User: What is the starting design, and how does it sit on its target? These are the sequences.

Target, a DUF669 domain-containing protein from Eubacteriales: MDNMKEMRNKVQDGKYDLTLEVAESAYFNTYDDVDTKSGEDLVRNYLRSNSDDACFNDIKINYNKNRHTVRVTAELNYSGNEHKDYSNRGRLM

Starting nanobody: EVQLVESGGGLVQAGGSLRLSCVASGIKSPLKAVAWYRQPPGNERDWVATIGKRTIYYADSVKGRFTVSRDNAKNTLYLQMNSLEPEDTATYYCWDIRRQIWGQGTLVTVSS

Folding the sequences together gives this model.
């Protein structure tokens, strides 16, 4: 059963907007608080587990208490891959 | 089996105060991230406050009036509600975030 949902929106060749959404229960099993440091760790671990070579920046984290979800967004950059489409990479874990 | 039981609700006049308690039983490890929610009559459950390890979050509508605290020795979460308004009328629930367990709720009624 997947604890995390992901979406990538292509901005331009080699650049994507990544969205990761996790249930609050799964998030707080690993992290103690909702902060940018934890969001960076979440994105880093997601990329590593999918053998994804992107650089990332612009981490934003939002905790929706009524939906019981934590959402992290990041900008992904792939050097040297201007013509590749990474839209579906890492879709399921 | 883990259970959460809220208490301390009742009828209070606007401007008054109440202190709610949420007692956890059947747990073998301390509560971690826990929260208070409320459900006004005829409405959906709405977030009030969350207490994590280092950070406490409050809904804008209660900030400055409500205070969350806990007593880890008693596995008890507290909600101190001051300057109560009729709009605070609701059933108040505690929520164990990791275990996804709701308490039974305690009714707070604030009259004009």
């Amino acid at each position: 059963m997947d604890n995390m949902k992901e979406m990538r929106n292509k901005v331009q060749d080699g650049k994507y907007d990544l969205t990761l959404e996790v249930a609050e229960s799964a998030y707080f099993n690993t992290y103690d608080d909702v902060d940018t440091k934890s969001g960076e760790d979440l994105v880093r671990n997601y990329l590593r587990s999918n053998s994804d070579d992107a650089c990332f920046n612009d981490i934003k984290i939002n905790y929706n208490k009524n939906r019981h979800t934590v959402r992290v967004t990041a900008e992904l950059n792939y050097s040297g891959n201007e013509h590749k489409d990474y839209s579906n990479r890492g879709r399921l874990m | 089996e883990v259970q959460l039981v809220e208490s301390g609700g009742g009828l209070v006049q606007a401007g008054g105060s109440l202190r709610l308690s949420c007692v956890a039983s059947g747990i073998k490890s301390p509560l971690k991230a826990v929260a208070w929610y409320r459900q006004p009559p005829g409405n959906e459950r709405d977030w009030v406050a969350t207490i994590g390890k280092r950070t406490i979050y409050y809904a804008d509508s209660v900030k400055g009036r409500f205070t969350v605290s806990r007593d880890n020795a008693k596995n008890t979460l507290y909600l101190q509600m001051n300057s109560l308004e009729p709009e605070d009328t609701a059933t108040y629930y505690c929520w164990d975030i990791r275990r996804q367990i709701w308490g039974q709720g305690t009714l707070v009624t604030v009259s004009s």

Advisor: All structures and binding outcomes here are computed predictions, not experimental measurements. Numbering runs sequentially along each chain, without an antibody scheme.

The nanobody's CDR3 meets a target helix: Trp95 hydrogen-bonds to Glu24, Ile97 and Arg98 lie against Phe28, and Gln100 reaches Ser25. Ala33 of CDR1 also touches that phenylalanine. CDR2 holds the target's Asp32 and Asp33 loop, while framework residues Tyr37, Asp46, Trp47 and Trp102 cover the target's Lys65, Asn66 and His68.

User: What does K53Q/R98H do? The binder's Lys53 forms a salt bridge with target Asp32, and Arg98 rests on Phe28 while hydrogen-bonding to Asn29.

Advisor: The calculation strongly disfavors this variant, and no reliable binding arrangement emerges. Glutamine drops a charge and histidine shortens a side chain, but their effects cannot be separated.

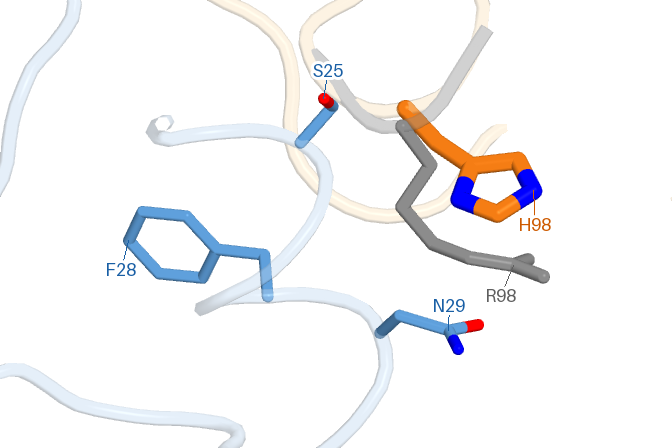
R98H near target Ser25, Phe28 and Asn29, with the old side chain gray, the new one orange and target residues blue. Here and below, any dashes link polar atoms that lie close in one sampled model; the text goes by what most predictions agree on, which may be fewer bonds.

User: And I97F/R98M? Both original residues touch the target's Phe28, and Ile97 also meets Glu24.

Advisor: Predicted affinity is much lower, with no dependable placement of the nanobody. Phenylalanine may crowd the helix, or methionine may miss arginine's hydrogen bond.

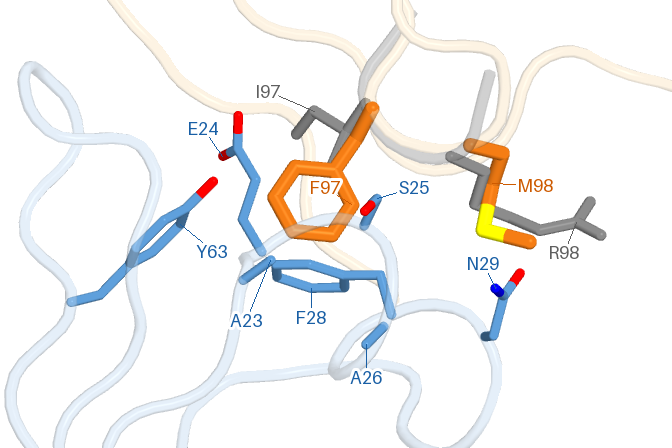
I97F/R98M overlaid on the earlier pose, near target Glu24, Phe28 and Asn29.

User: What about I97E alone, at that same contact with target Glu24 and Phe28?

Advisor: It is expected to reduce affinity sharply, and the pose becomes uncertain. A carboxylate probably fits poorly between an aromatic ring and another acid, where isoleucine offers a nonpolar surface.

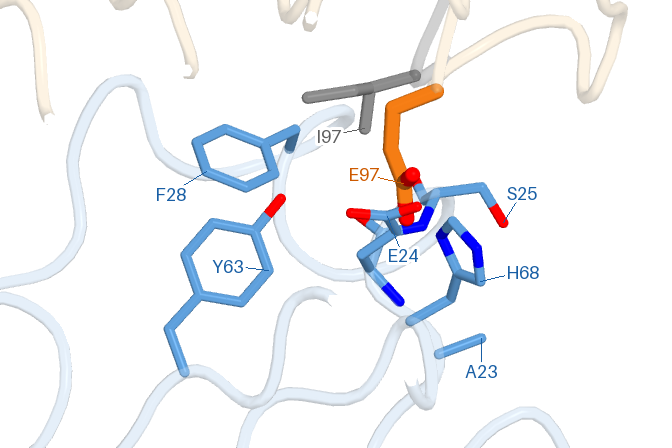
I97E overlaid on the earlier pose, near target Glu24 and Phe28.

User: How does T55I/I97F fare? Thr55 in CDR2 hydrogen-bonds to target Asp33 through both backbone and side chain, and Ile97 lies against the helix.

Advisor: It is heavily disfavored by the calculation and finds no convincing pose. Isoleucine lacks threonine's hydroxyl, though I97F, now in two poor variants, could equally be responsible.

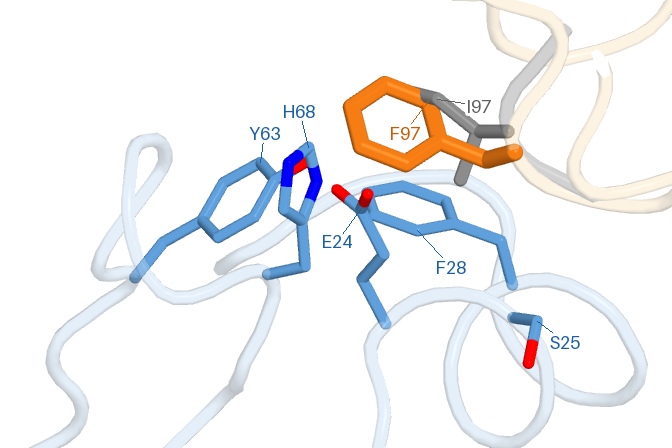
I97F overlaid on the earlier pose, near target Glu24, Phe28 and Tyr63.

User: What happens with R54K/R98D? The binder's Arg54 bonds to target Asp33 through its backbone, and Arg98 contacts Phe28 and Asn29.

Advisor: Predicted affinity falls steeply, and the complex is too uncertain to read. Lysine could keep a backbone bond, so the short, acidic Asp98 is the likelier cause, although it is not tried alone.

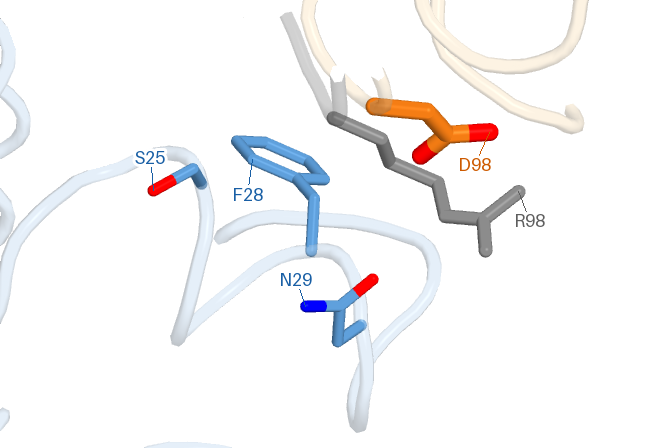
R98D overlaid on the earlier pose, near target Phe28 and Asn29.

User: And Q100E? Gln100 in CDR3 sits against target Ser25 and hydrogen-bonds to it.

Advisor: This change is expected to enhance affinity, and the variant replaces the starting design as the current lead. Glutamate, nearly identical in shape, keeps both interactions, so the contacts do not explain the gain.

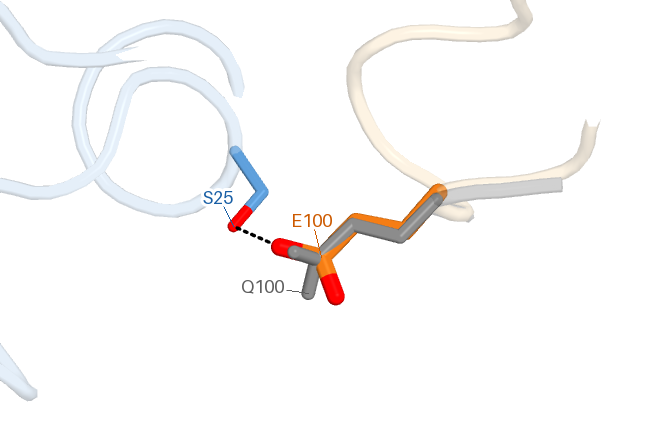
Q100E beside target Ser25.

User: What does K53R/Y57D do on that background? Lys53 pairs with target Asp32 and makes a backbone bond to Asp33, while Tyr57 hydrogen-bonds to the backbone of target Val34.

Advisor: The calculation favors it, and both changes carry forward. Arg53 preserves lysine's contacts, Asp57 trades the tyrosine's bond for a salt bridge with target Lys65, and the binder's Arg98 gains packing against Asn29. The new charge pair is a plausible reason, but this variant cannot apportion credit.

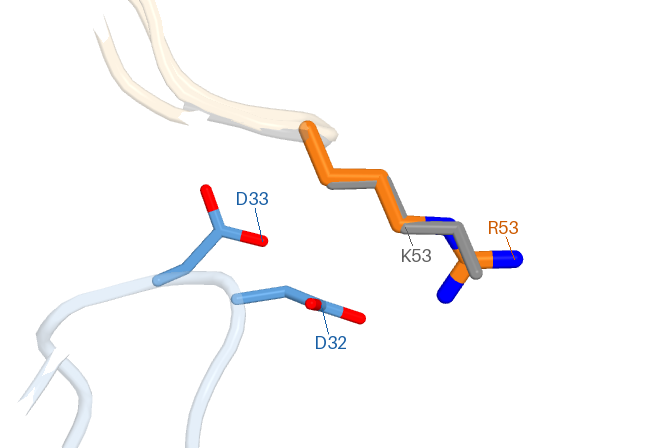
K53R beside target Asp32 and Asp33.

User: What about D57G, at the residue now paired with target Lys65?

Advisor: Predicted affinity is lower, so Asp57 stays. Glycine makes no lasting contact with the target. This single change supports a role for the salt bridge, though added backbone flexibility could also matter.

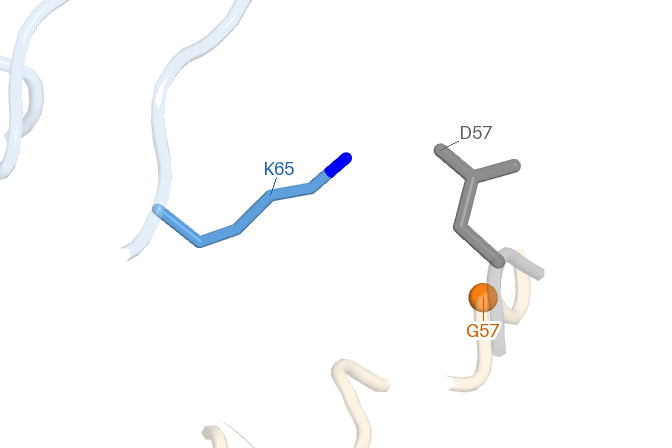
D57G near target Lys65.

User: How about G52S/E100D? Gly52 in CDR2 only grazes target Asp32 and Asp33, and Glu100 hydrogen-bonds to Ser25.

Advisor: The pair is expected to reduce affinity greatly. Ser52 gains a hydrogen bond to Asp33, but the binder's Thr55 loses its bonds and packing there. The shorter Asp100 scarcely reaches Ser25, while Trp95 gains packing on target Glu24. Serine may be displacing a better partner for Asp33, though either change could contribute.

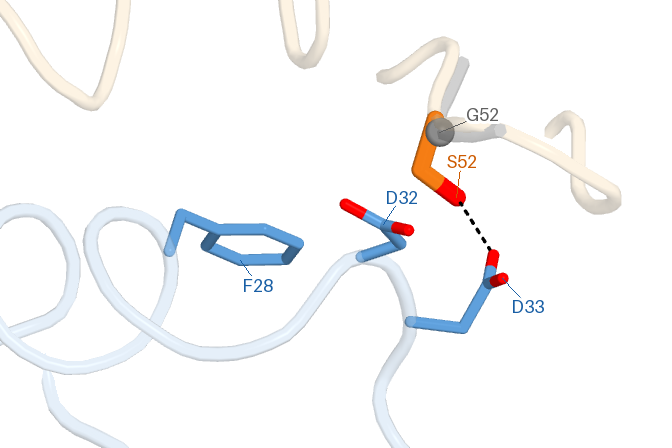
G52S near target Phe28, Asp32 and Asp33.

User: And K28T/E100K? The binder's Lys28, in CDR1, has no persistent target contact, while Glu100 bonds to Ser25.

Advisor: Predicted affinity is essentially unchanged, and the current lead stands. Thr28 also stays clear of the target. Lys100 rests on Ser25 without the hydrogen bond, and Arg98 loses its packing on target Asn29. Apparently neither that bond nor a negative charge at position 100 is essential.

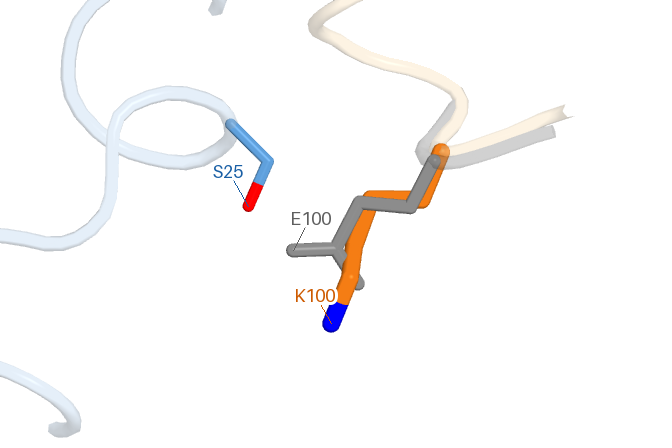
E100K beside target Ser25.

User: What comes of R98L/E100Q? In the current lead, Arg98 lies against target Asn29 and Glu100 bonds to Ser25.

Advisor: The calculation disfavors it by a wide margin and yields no trustworthy pose. Gln100 is compatible with the starting interface, so suspicion falls on Leu98, which lacks arginine's reach and polar tip.

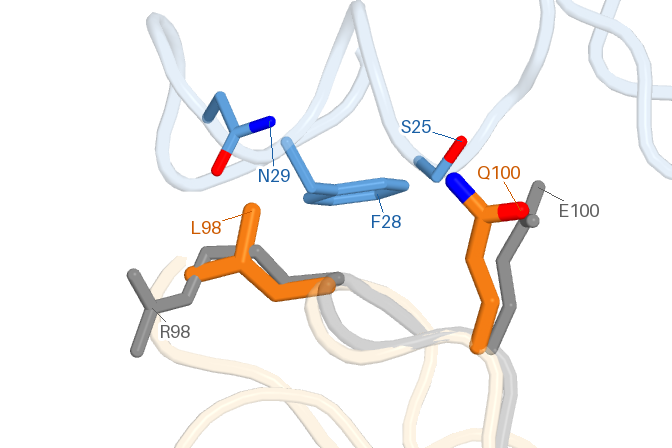
R98L/E100Q overlaid on the earlier pose, near target Ser25, Phe28 and Asn29.

User: What does R98F do by itself, replacing that arginine against target Asn29?

Advisor: It is expected to reduce affinity. Phe98 nestles against target Phe28 and Asn29, and the binder's Tyr37 gains a hydrogen bond to His68. However, the binder's Ala33 loses contact with Phe28, Arg53 its packing on Asp32, and Arg54 its backbone bond to Asp33. The ring seems to fit locally while shifting the other loops.

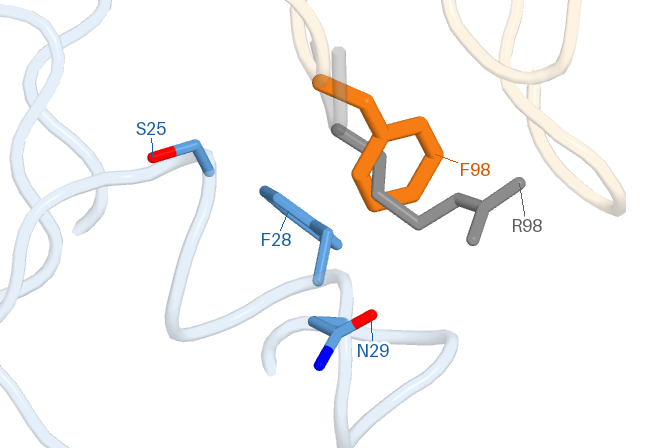
R98F near target Ser25, Phe28 and Asn29.

User: And G52N/E100D? Gly52 just brushes the target's two loop aspartates, and Glu100 bonds to Ser25.

Advisor: Predicted affinity is far lower, and the nanobody has no well-defined placement. There may be little room for a side chain at position 52, but both replacements come with Asp100, which leaves the cause open.

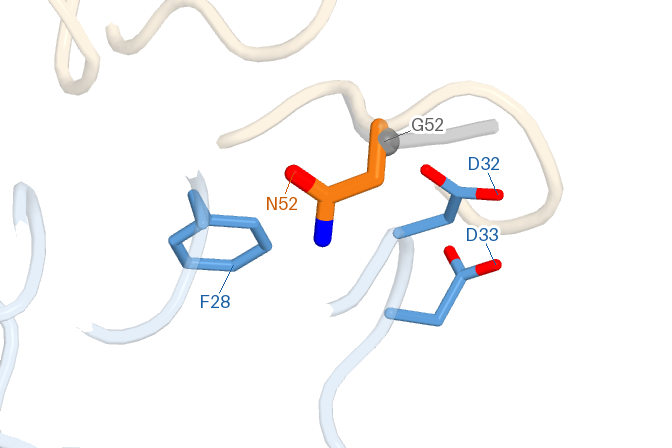
G52N overlaid on the earlier pose, near target Phe28, Asp32 and Asp33.

User: How does V34M/E100R fare? The binder's Val34, in CDR1, makes no sustained target contact, and Glu100 bonds to Ser25.

Advisor: It is favored by the calculation and becomes the current lead. Met34 remains off the interface, and Arg100 lies against Ser25 without a hydrogen bond. Arg53 gains a backbone-to-backbone bond with target Asp32, while Arg98 loses its packing on Asn29. A subtle repositioning of CDR2 might help, but neither change can be credited alone.

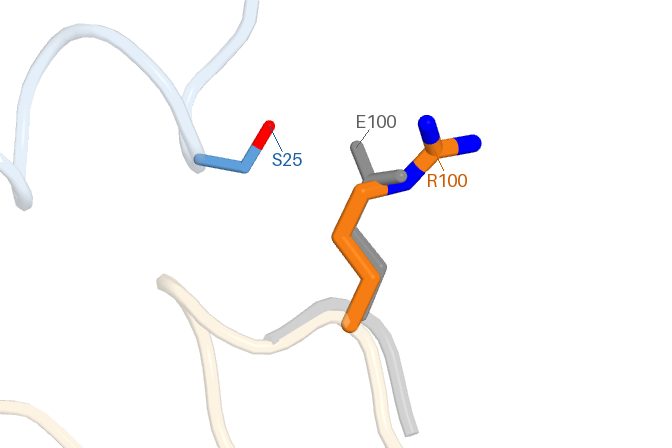
E100R beside target Ser25.

User: What about T55V/R100Y? Thr55 touches target Asp33 and bonds to it through backbone and side chain, while Arg100 rests on Ser25.

Advisor: This variant is expected to reduce affinity substantially, and no credible pose appears. Valine keeps threonine's shape but removes its hydroxyl, echoing T55I. The bulky tyrosine may also be at fault.

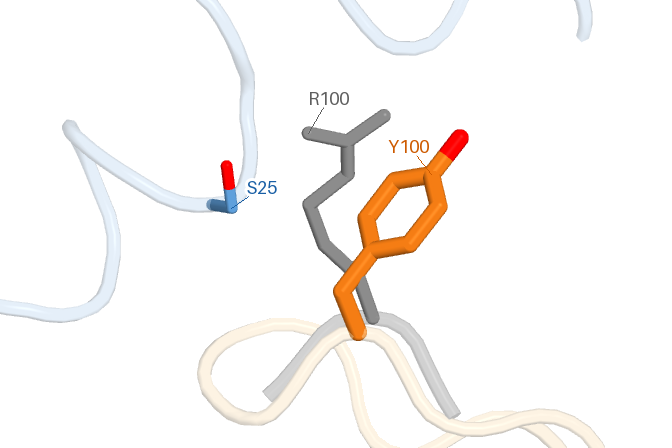
R100Y overlaid on the earlier pose, near target Ser25.

User: And R53V? Arg53 has a salt bridge, packing and a backbone bond with target Asp32, plus a backbone bond to Asp33.

Advisor: The calculation shows no real difference, so Arg53 is retained. Val53 keeps the packing and the bond to Asp33 but loses the other two interactions. The binder's Lys32 and Arg54 now form salt bridges with target Asp32, and Arg98 regains contact with Asn29. Those neighboring positive charges probably compensate.

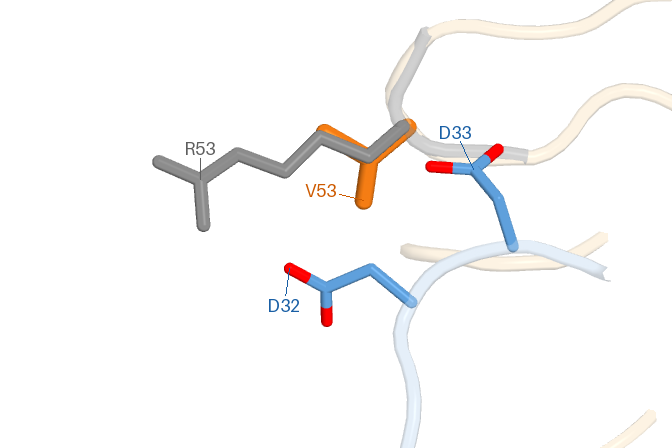
R53V beside target Asp32 and Asp33.

User: Which design is best overall?

Advisor: The one carrying V34M/K53R/Y57D/Q100R relative to the start. Its predicted affinity is much higher, and its interface is modelled with confidence.

Final nanobody: EVQLVESGGGLVQAGGSLRLSCVASGIKSPLKAMAWYRQPPGNERDWVATIGRRTIDYADSVKGRFTVSRDNAKNTLYLQMNSLEPEDTATYYCWDIRRRIWGQGTLVTVSS

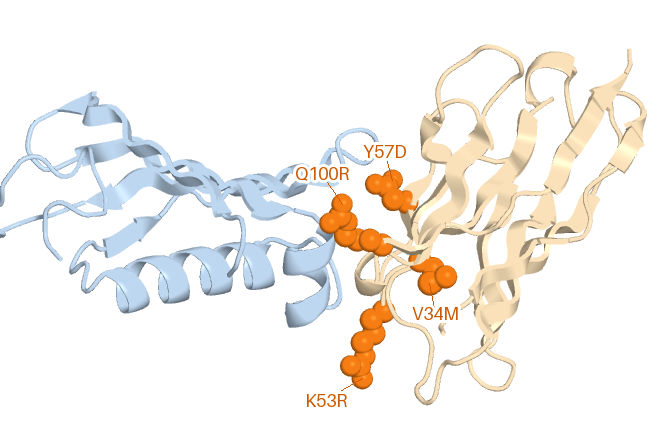
The whole final complex, with the target pale blue, the binder pale orange and side chains that differ from the start as orange spheres.

User: What does this target want from a binder?

Advisor: At the target's helix, the predictions favor nonpolar Ile97 against Glu24 and Phe28, with Arg98 alongside. Every variant replacing either fares worse, although only I97E and R98F are tried alone. Position 100, beside Ser25, is more tolerant: long polar side chains of either charge fit.

At the target's acidic loop, they favor backbone bonds from CDR2, a positive charge near Asp32 that need not come from position 53, and probably Thr55's hydroxyl at Asp33. Target Lys65 suits an acidic partner, Asp57. The binder's Ala33, Tyr37, Asp46, Trp47, Trp95 and Trp102 complete the modelled interface, but are never varied.

The clearest things to avoid are an acid at position 97, phenylalanine at 98 and glycine at 57. On weaker evidence from paired changes, the predictions also discourage phenylalanine at 97, replacing Gly52, a nonpolar residue at 55, and aspartate or tyrosine at 100.